A minibinder against a Sphingomonas HTH merR-type domain-containing protein

We began with a 69-residue minibinder, a short loop followed by two helices, lying against a mostly helical surface of its target, an HTH merR-type domain-containing protein from an unclassified Sphingomonas. All the structures and binding outcomes here came from computation, and none was measured.

The target: MTNDHHSRSDIVRLAKVENDVLTVWLRQGLIRPIDAGVGRGKSLRFDPYQVRVARVLADGRSVGLNLDALRAIAEAIQTAIQTFSKADVHPRLLSSIIEEIEAPGHFQDNLASIRRLATKHPSDELTDLLEMYEQDGFEEAVKKAAAIFSAKDLEHLWLCVQLFGAEGYLMAYWDIYNGLWKVERHPTLDGSRLPSAACILLDLSPLSDLPE

The starting binder: RSLFKVSDDLTPEEREQDIEDIENVIRAVAFMIAYYRRYGGSSSSSAISFLRSLLERLEEELERLRAQR

Predicted starting complex, target first:
């Protein structure tokens, strides 16, 4: 946690992007440093989320996406990251937070499940788990974080699930009716209808190689 | 060594209940690991180690039960 800030050279190495390309992206606001460079003579620092943004943009650029398309991708990802960051919690809590938003009372369901399994299959491990689960503030922590978000935030949070979990795809396509690039998250490819005759799919699985 | 006894005698309803319960417990354990890594302080490593071991065993049991469907 204390050494999870990255330098510019770390982004070049980890995201596989050339330094001069990264300069353009910084000037265009596609990649965002922690402090926006307010100190004179200070090197820019980046959190791990920005390494992920840079890696996705690098992959998009490698298949020929232009700067306008990359801007649309960056805006989608940065908005999702900003939404999640409001809670100031570890990314691994994200799935539990989403579950609490979608189905309030999930803590009591989990507690009931632990109790049923511990009764049916007695063991020291399940007894210890039950004691830990009942006497810590886990329910309060999830409920507190979930209260920051509304149902409208769910698409942004689900995009973060894909980004942090390195799962699924982003789809980019030109919306001819509105004259702009559109970006959609796709947790799986199930052979459904495409929104356009030509779409670019960006596989998020390479993000699994990046440091947390 | 299995966390649960052999479940070959389960009714379909009992198997589905166990599957649901294990899925819920896996999510709870994953949450607890994340919580201890973020907020647990200096004594969190033993709790995380216990929870990771338990998670692995729960996932093995879940796979076994799903194979019996």
């Amino acid at each position: 946690m204390t050494n999870d800030h990255h330098s510019r050279s770390d982004i070049v190495r980890l995201a596989k992007v050339e330094n001069d390309v990264l300069t353009v992206w910084l000037r265009q606001g596609l990649i965002r440093p922690i402090d926006a460079g307010v100190g004179r003579g200070k090197s820019l620092r980046f959190d791990p989320y920005q390494v992920r943004v840079a890696r996705v943009l690098a992959d998009g650029r490698s298949v020929g996406l232009n700067l306008d398309a990359l801007r649309a991708i960056a805006e989608a990802i940065q908005t999702a990251i900003q939404t999640f960051s409001k809670a100031d919690v570890h990314p691994r809590l994200l799935s539990s937070i989403i579950e609490e938003i979608e189905a309030p009372g999930h803590f009591q369901d989990n507690l009931a499940s632990i109790r049923r399994l511990a009764t049916k299959h007695p063991s020291d491990e399940l007894t210890d788990l039950l004691e830990m689960y009942e006497q810590d503030g886990f329910e309060e922590a999830v409920k507190k974080a979930a209260a920051i978000f509304s149902a409208k935030d769910l698409e942004h949070l689900w995009l973060c699930v894909q980004l942090f979990g390195a799962e699924g795809y982003l789809m980019a396509y030109w919306d001819i009716y509105n004259g702009l690039w559109k970006v959609e998250r796709h947790p799986t490819l199930d052979g459904s209808r495409l929104p356009s005759a030509a779409c670019i799919l960006l596989d998020l699985s390479p993000l699994s190689d990046l440091p947390e | 060594r299995s966390l649960f006894k052999v479940s070959d005698d389960l009714t379909p309803e009992e198997r589905e209940q166990d599957i649901e319960d294990i899925e819920n417990v896996i999510r709870a354990v994953a949450f607890m690991i994340a919580y201890y890594r973020r907020y647990g302080g200096s004594s969190s490593s033993s709790a995380i180690s216990f929870l990771r071991s338990l998670l692995e065993r729960l996932e093995e049991e879940l796979e076994r039960l799903r194979a019996q469907r």

The binder's first helix made most of the contact. Its Asp18 and Asp21 formed salt bridges with target Lys120 and Arg116, Val25 sat against target Ile114 and Leu117, and Phe31 and Met32 met a hydrophobic patch around target Phe138. The second helix lay beside target Glu125 and Asp128. Throughout, residues numbered above 69 are the target's and the rest are the binder's. Each mutant was built on the current lead, the best design up to that point, and compared with it.

Once V25W and F31Y were introduced, the predicted interaction weakened sharply, and the starting design stayed. The mutant could not be placed reliably on the target. Val25 had fitted against target Ser113, Ile114 and Leu117, where tryptophan may have been too bulky, though adding a hydroxyl to Phe31 in its hydrophobic surroundings could also have hurt.

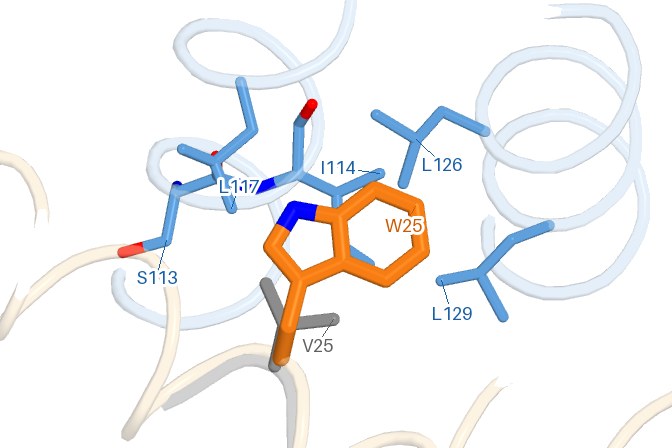
V25W laid onto the earlier pose near target Ser113, Ile114 and Leu117, with the old side chain gray, the new one orange and target residues blue. Here and below, any dashes link polar atoms that lie close in one sampled model; a bond that most other predictions lack is treated as absent in the text.

Applied to the current lead, K5E and R27H were roughly neutral for predicted binding and were not kept. Lys5 had only grazed target His121, and Glu5 found no steady partner. His27 gave up arginine's salt bridge with target Glu99 for a light touch on Ser95 and Ser96, suggesting that the bridge mattered little in this design.

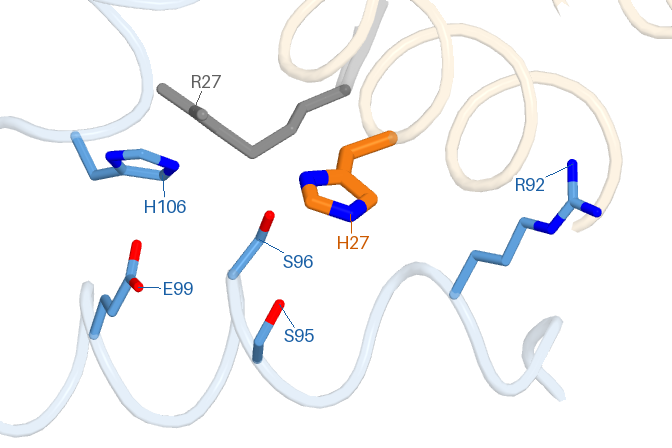
R27H beside target Ser95, Ser96 and Glu99.

The S2D and F4L mutant was expected to bind more avidly than the current lead, and replaced it. Neither serine nor aspartate at position 2 held the target steadily, while Leu4 kept phenylalanine's contact with target His121 but lost Leu117. Farther off, Phe31 moved from target Phe138 toward Glu100 and Ile101, and Tyr35 reached Ala145. The local contacts did not explain the gain.

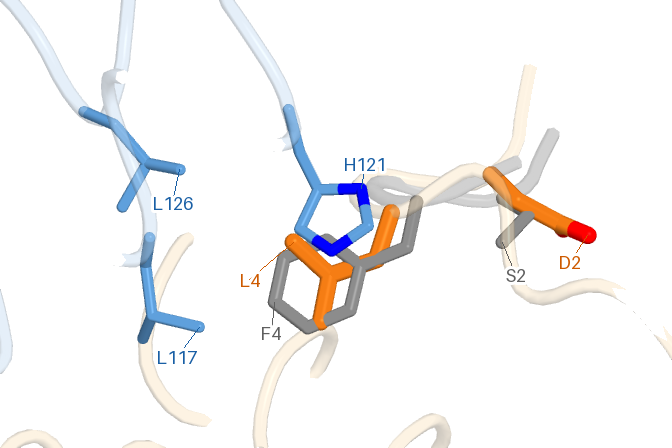
F4L and S2D, with the old binder laid onto the new pose, and target Leu117, His121 and Leu126.

R38H and F50H probably left the modelled binding about as tight as before, and neither was retained. Arg38 had hydrogen-bonded to the backbone of target Lys86; in a shifted pose, His38 bonded to His90 and leaned on Arg92. His50 lost phenylalanine's contacts with target Glu125 and Asp128. Gains and losses may have cancelled.

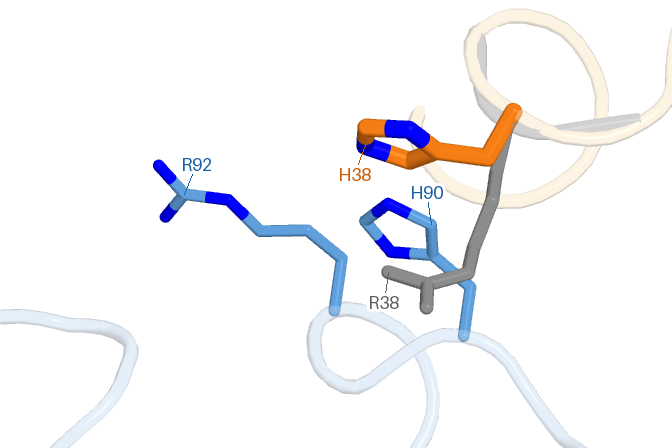
R38H near target His90 and Arg92, with the old binder laid onto the new pose.

With F31W and L54E in place, the computed interaction weakened, so both were dropped. Trp31 left target Glu100, Ile101, Ala145 and Ala146 for Leu93, Phe138 and Ala141. Position 54 exchanged a hydrophobic contact with target Leu129 for a place against Glu125. Either the larger ring or the meeting of two acids could have been responsible.

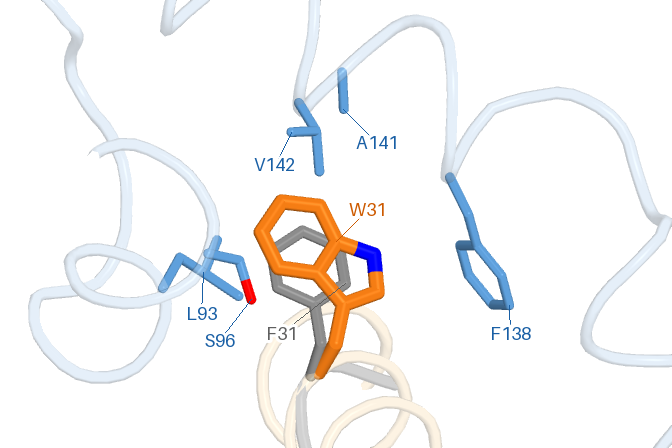
F31W in the new pose, among target Leu93, Phe138, Ala141 and Val142.

F50Y and E59R made little difference to predicted binding, and the current lead stood. Tyr50 stayed by target Asp128, now hydrogen-bonding to it, and traded Glu125 for Met132. Reversing the charge at position 59 removed a salt bridge with target Arg92, perhaps offsetting the new bond.

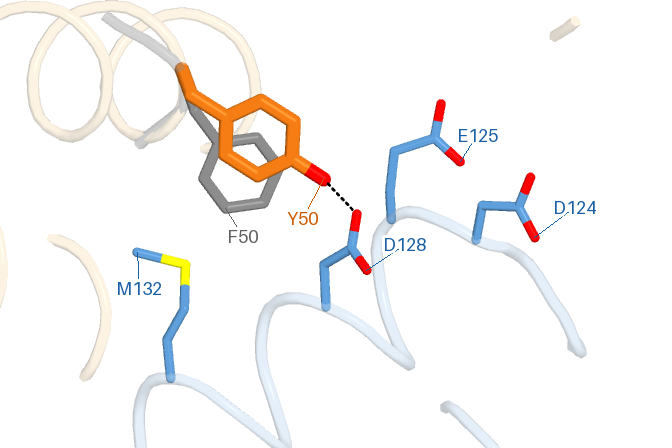
F50Y in the new pose, beside target Glu125, Asp128 and Met132.

The Q17E and R38Y mutant was expected to bind much as the current lead did, and was set aside. Gln17 had just brushed target Arg116, whereas Glu17 formed a salt bridge with Lys120. Tyr38 exchanged the bond to target Lys86 for one to Glu212 and rested against His90 and Arg92. The pose shifted, and losses elsewhere may have balanced these additions.

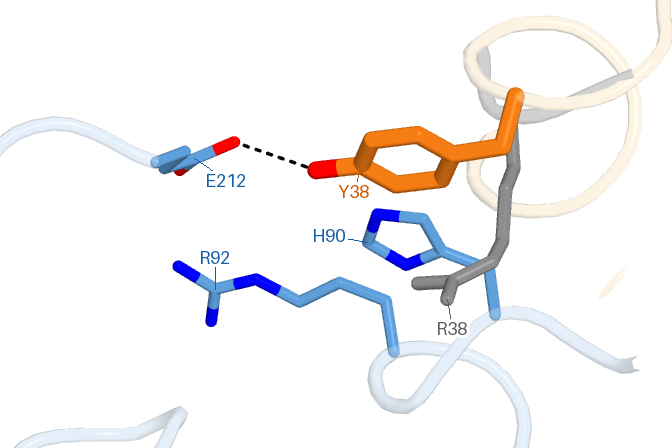
R38Y in the new pose, with target His90, Arg92 and Glu212.

D21H and V25I probably left the binder holding less tightly in the model, and the mutant was rejected. Ile25 touched the same target residues as valine. His21 preserved the hydrogen bond to target Ser113 but lost the contact with Leu117 and the salt bridge to Arg116, making the missing negative charge a plausible cause.

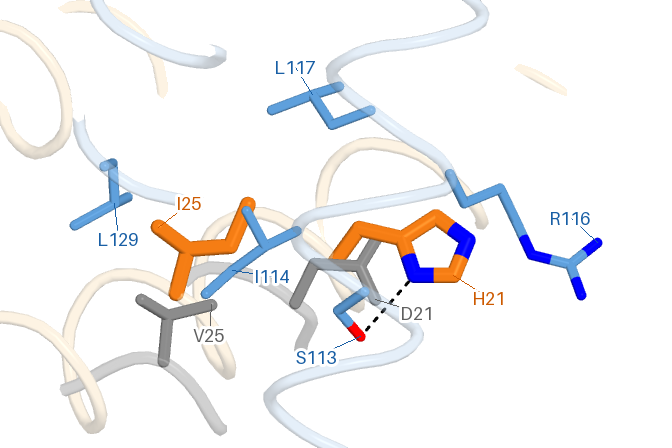
V25I and D21H against target Ser113, Ile114, Arg116 and Leu117.

Once V25I and R57N were introduced, the predicted interaction strengthened, and this mutant became the current lead. Ile25 again met target Ser113, Ile114 and Leu117, while Asn57 replaced a salt bridge to Glu125 with a hydrogen bond. The binder's loop also engaged, with Arg1 pairing with target Asp128 and Asp2 bonding backbone to backbone with Asp124. Neither mutation was isolated, but the result cast further suspicion on D21H in the previous mutant.

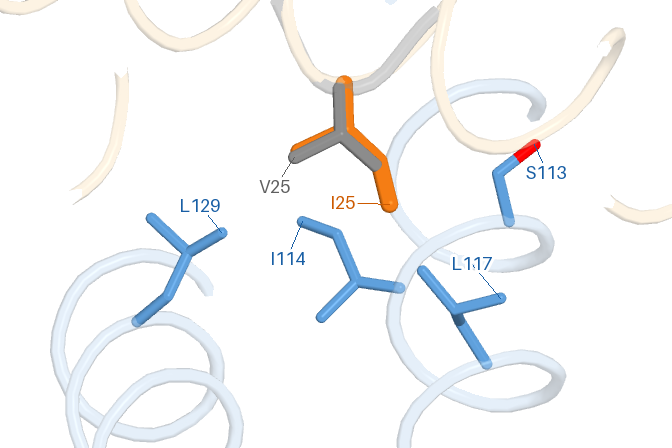
V25I with target Ser113, Ile114, Leu117 and Leu129.

Applied to the current lead, D18N and D21P strongly disfavored predicted binding and were discarded. No dependable arrangement of the complex emerged. The mutations removed the charges that had paired with target Lys120 and Arg116, and proline, which lacks a backbone amide hydrogen, may also have disrupted the binder's helix.

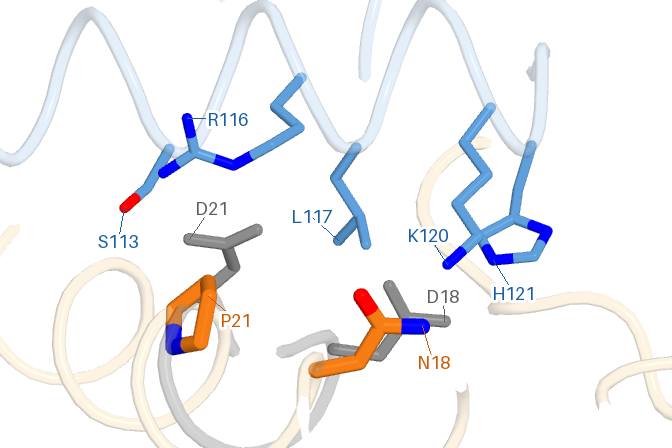
D18N and D21P laid onto the earlier pose, near target Ser113, Arg116, Lys120 and His121.

The D2A and K5N mutant was predicted to bind less avidly and was not kept. Position 5 skimmed target His121 either way. Asp2 had lain against target Ser123 and hydrogen-bonded with Asp124 and Glu125, but Ala2 made no lasting contact, and Arg1 lost its salt bridge too. Aspartate may have helped seat the loop despite the like charge on target Asp124.

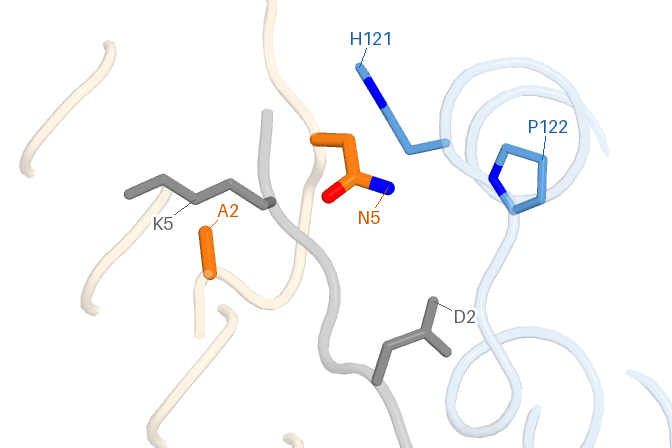
D2A and K5N in the new pose, with target His121 and Pro122.

D2L and N24L probably left the modelled binding far looser, so the current lead remained. Leu2 touched target Glu125 without aspartate's hydrogen bonds, and Arg1 again let go. Leu24 rested on target Ser113, to which Asn24 had hydrogen-bonded. Greasy contact seemed a poor substitute for polar bonds, although the two sites could not be judged separately.

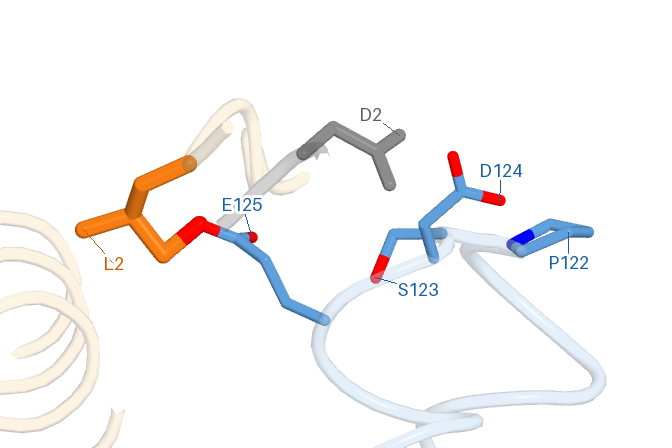
D2L alongside target Pro122, Ser123, Asp124 and Glu125.

When M32F and R38Y went in, the predicted interaction strengthened greatly, and both were carried forward. Phe32 kept methionine's contacts with target Met132, Tyr133 and Phe138 and exchanged Leu129 for Val142, hydrophobic company well suited to a ring. Arg38 had by now been making only glancing contacts, whereas Tyr38 nestled among target Thr83, Lys86, Ala87, Phe149 and Asp153 and hydrogen-bonded to the Thr83 backbone. Tyr38 had sat elsewhere, without net gain, when paired with Q17E, so any benefit from it may have depended on the rest of the binder.

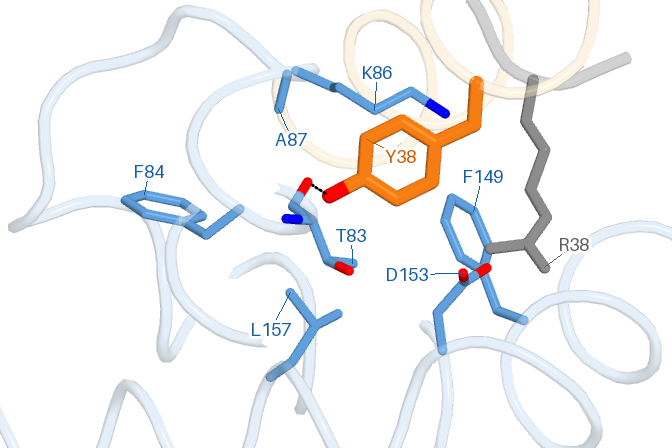
R38Y in the new pose, among target Thr83, Lys86, Ala87, Phe149 and Asp153.

On the current lead, R37K and N57R heavily disfavored computed binding and were dropped. Arg37 had touched target Ala87 and bonded to the Lys86 backbone, while Lys37 held nothing steadily. Arg57 turned the hydrogen bond with target Glu125 back into a salt bridge. Lysine may have lacked arginine's reach and bonding geometry, but undoing R57N could also have contributed.

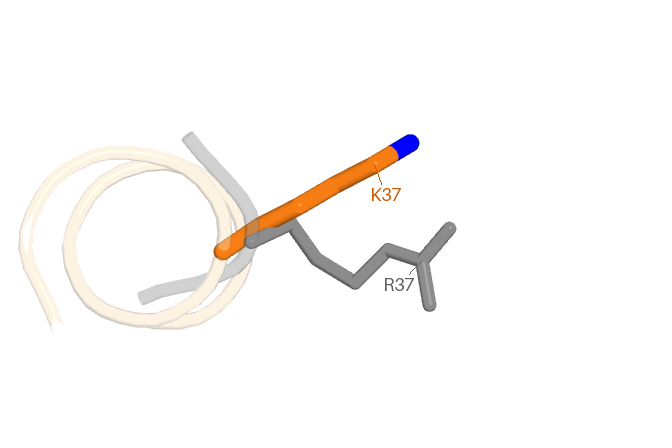
R37K in the new pose, with no target residue near enough to be drawn.

The L4A and F31I mutant was expected to bind far less avidly and was rejected. Its position on the target was too uncertain to interpret. Leu4 had rested on target His121 and Leu126, and Phe31 among Glu100, Ile101, Ala145, Ala146 and Phe149. Shrinking both side chains plausibly loosened two separate anchors at once.

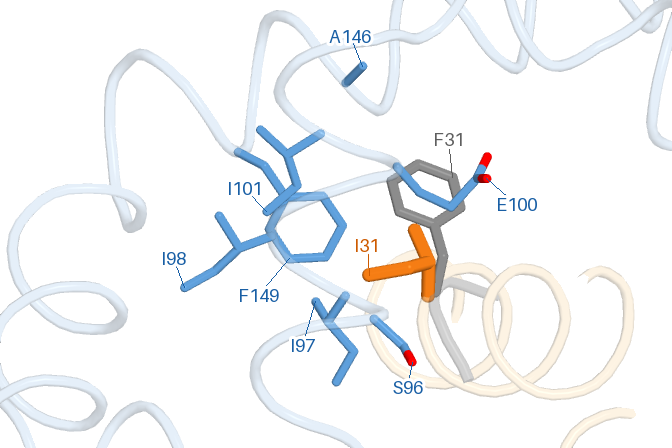
F31I laid onto the earlier pose, near target Glu100, Ile101, Ala146 and Phe149.

L3Y and L55M probably left the binder attached much less tightly in the model, and neither was adopted. Tyr3 touched target Glu125 as leucine had, but neighboring Leu4 slipped from His121 and Leu126 to Leu117. Met55 lost leucine's contact with target Leu93. A disturbed loop, the lost hydrophobic contact or both may have been to blame.

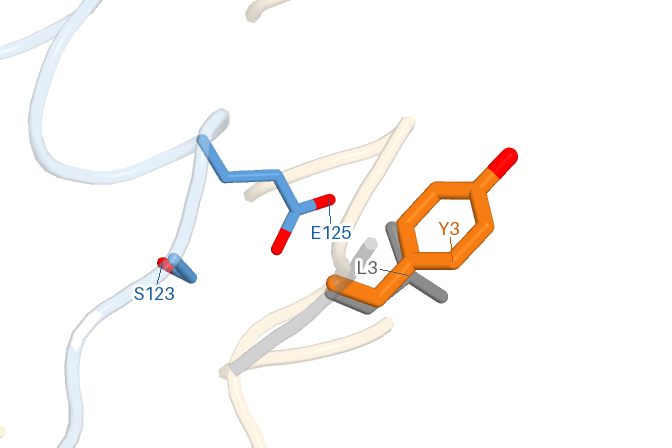
L3Y in the new pose, beside target Ser123 and Glu125.

Once Y35W and Y39I were introduced, the predicted interaction weakened severely, and the current lead stayed. Trp35 retained target Ala145 but left Phe149 for Ala141 and Lys144. Tyr39 had lain against target Ile148, Phe149 and Lys152 and hydrogen-bonded to Asp153, all of which the shorter, nonpolar isoleucine lost. The tyrosines appeared to suit the surface around target Phe149 better.

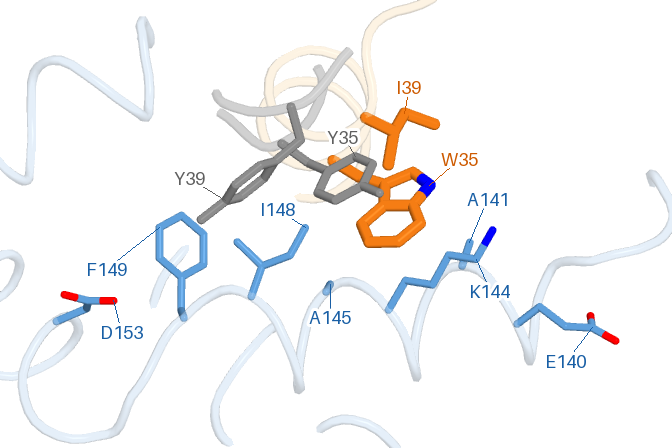
Y35W and Y39I with target Ala141, Lys144, Ala145, Phe149 and Asp153.

The best design overall was therefore the one carrying S2D, F4L, V25I, M32F, R38Y and R57N. It was predicted to bind far better than the starting design, with a confidently modelled interface.

Its sequence: RDLLKVSDDLTPEEREQDIEDIENIIRAVAFFIAYYRYYGGSSSSSAISFLRSLLENLEEELERLRAQR

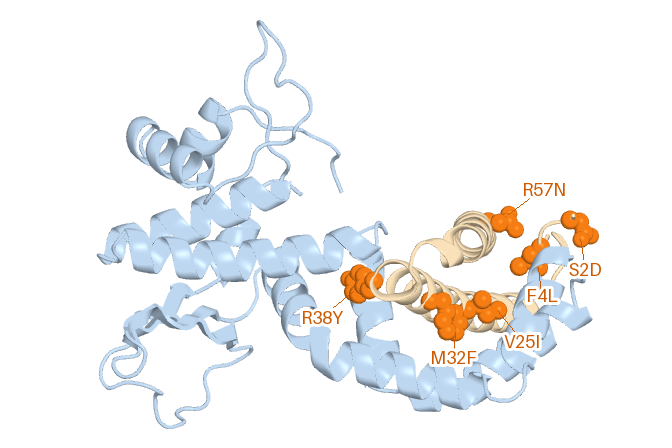
The whole final complex, with the target pale blue, the binder pale orange and the side chains that differ from the start as orange spheres.

So what did this target want? Because mutations came in pairs, preferences at single positions remained inferences. The predictions favored an aromatic face on the binder's first helix: Phe31 between target Ile101 and Ala146, Phe32 against Tyr133 and Phe138, and tyrosines at 35, 38 and 39 around Phe149, with Arg37 reaching the Lys86 backbone. Earlier in that helix, they favored aspartates at 18 and 21 facing target Lys120 and Arg116, a hydrogen-bonding Asn24 at Ser113, and a modest branched side chain at 25. In the loop they favored Asp2 and leucines at 3 and 4, and on the second helix, leucines at 54 and 55 with Asn57.

The predictions went against mutants that removed those acids, put proline in the first helix, placed tryptophan at 25, 31 or 35, shrank the side chains at 4, 31 or 39, or brought an acid to 54. Even conservative swaps, such as lysine at 37 or methionine at 55, accompanied large predicted losses, suggesting that shape and hydrogen-bond geometry mattered here along with charge and hydrophobicity.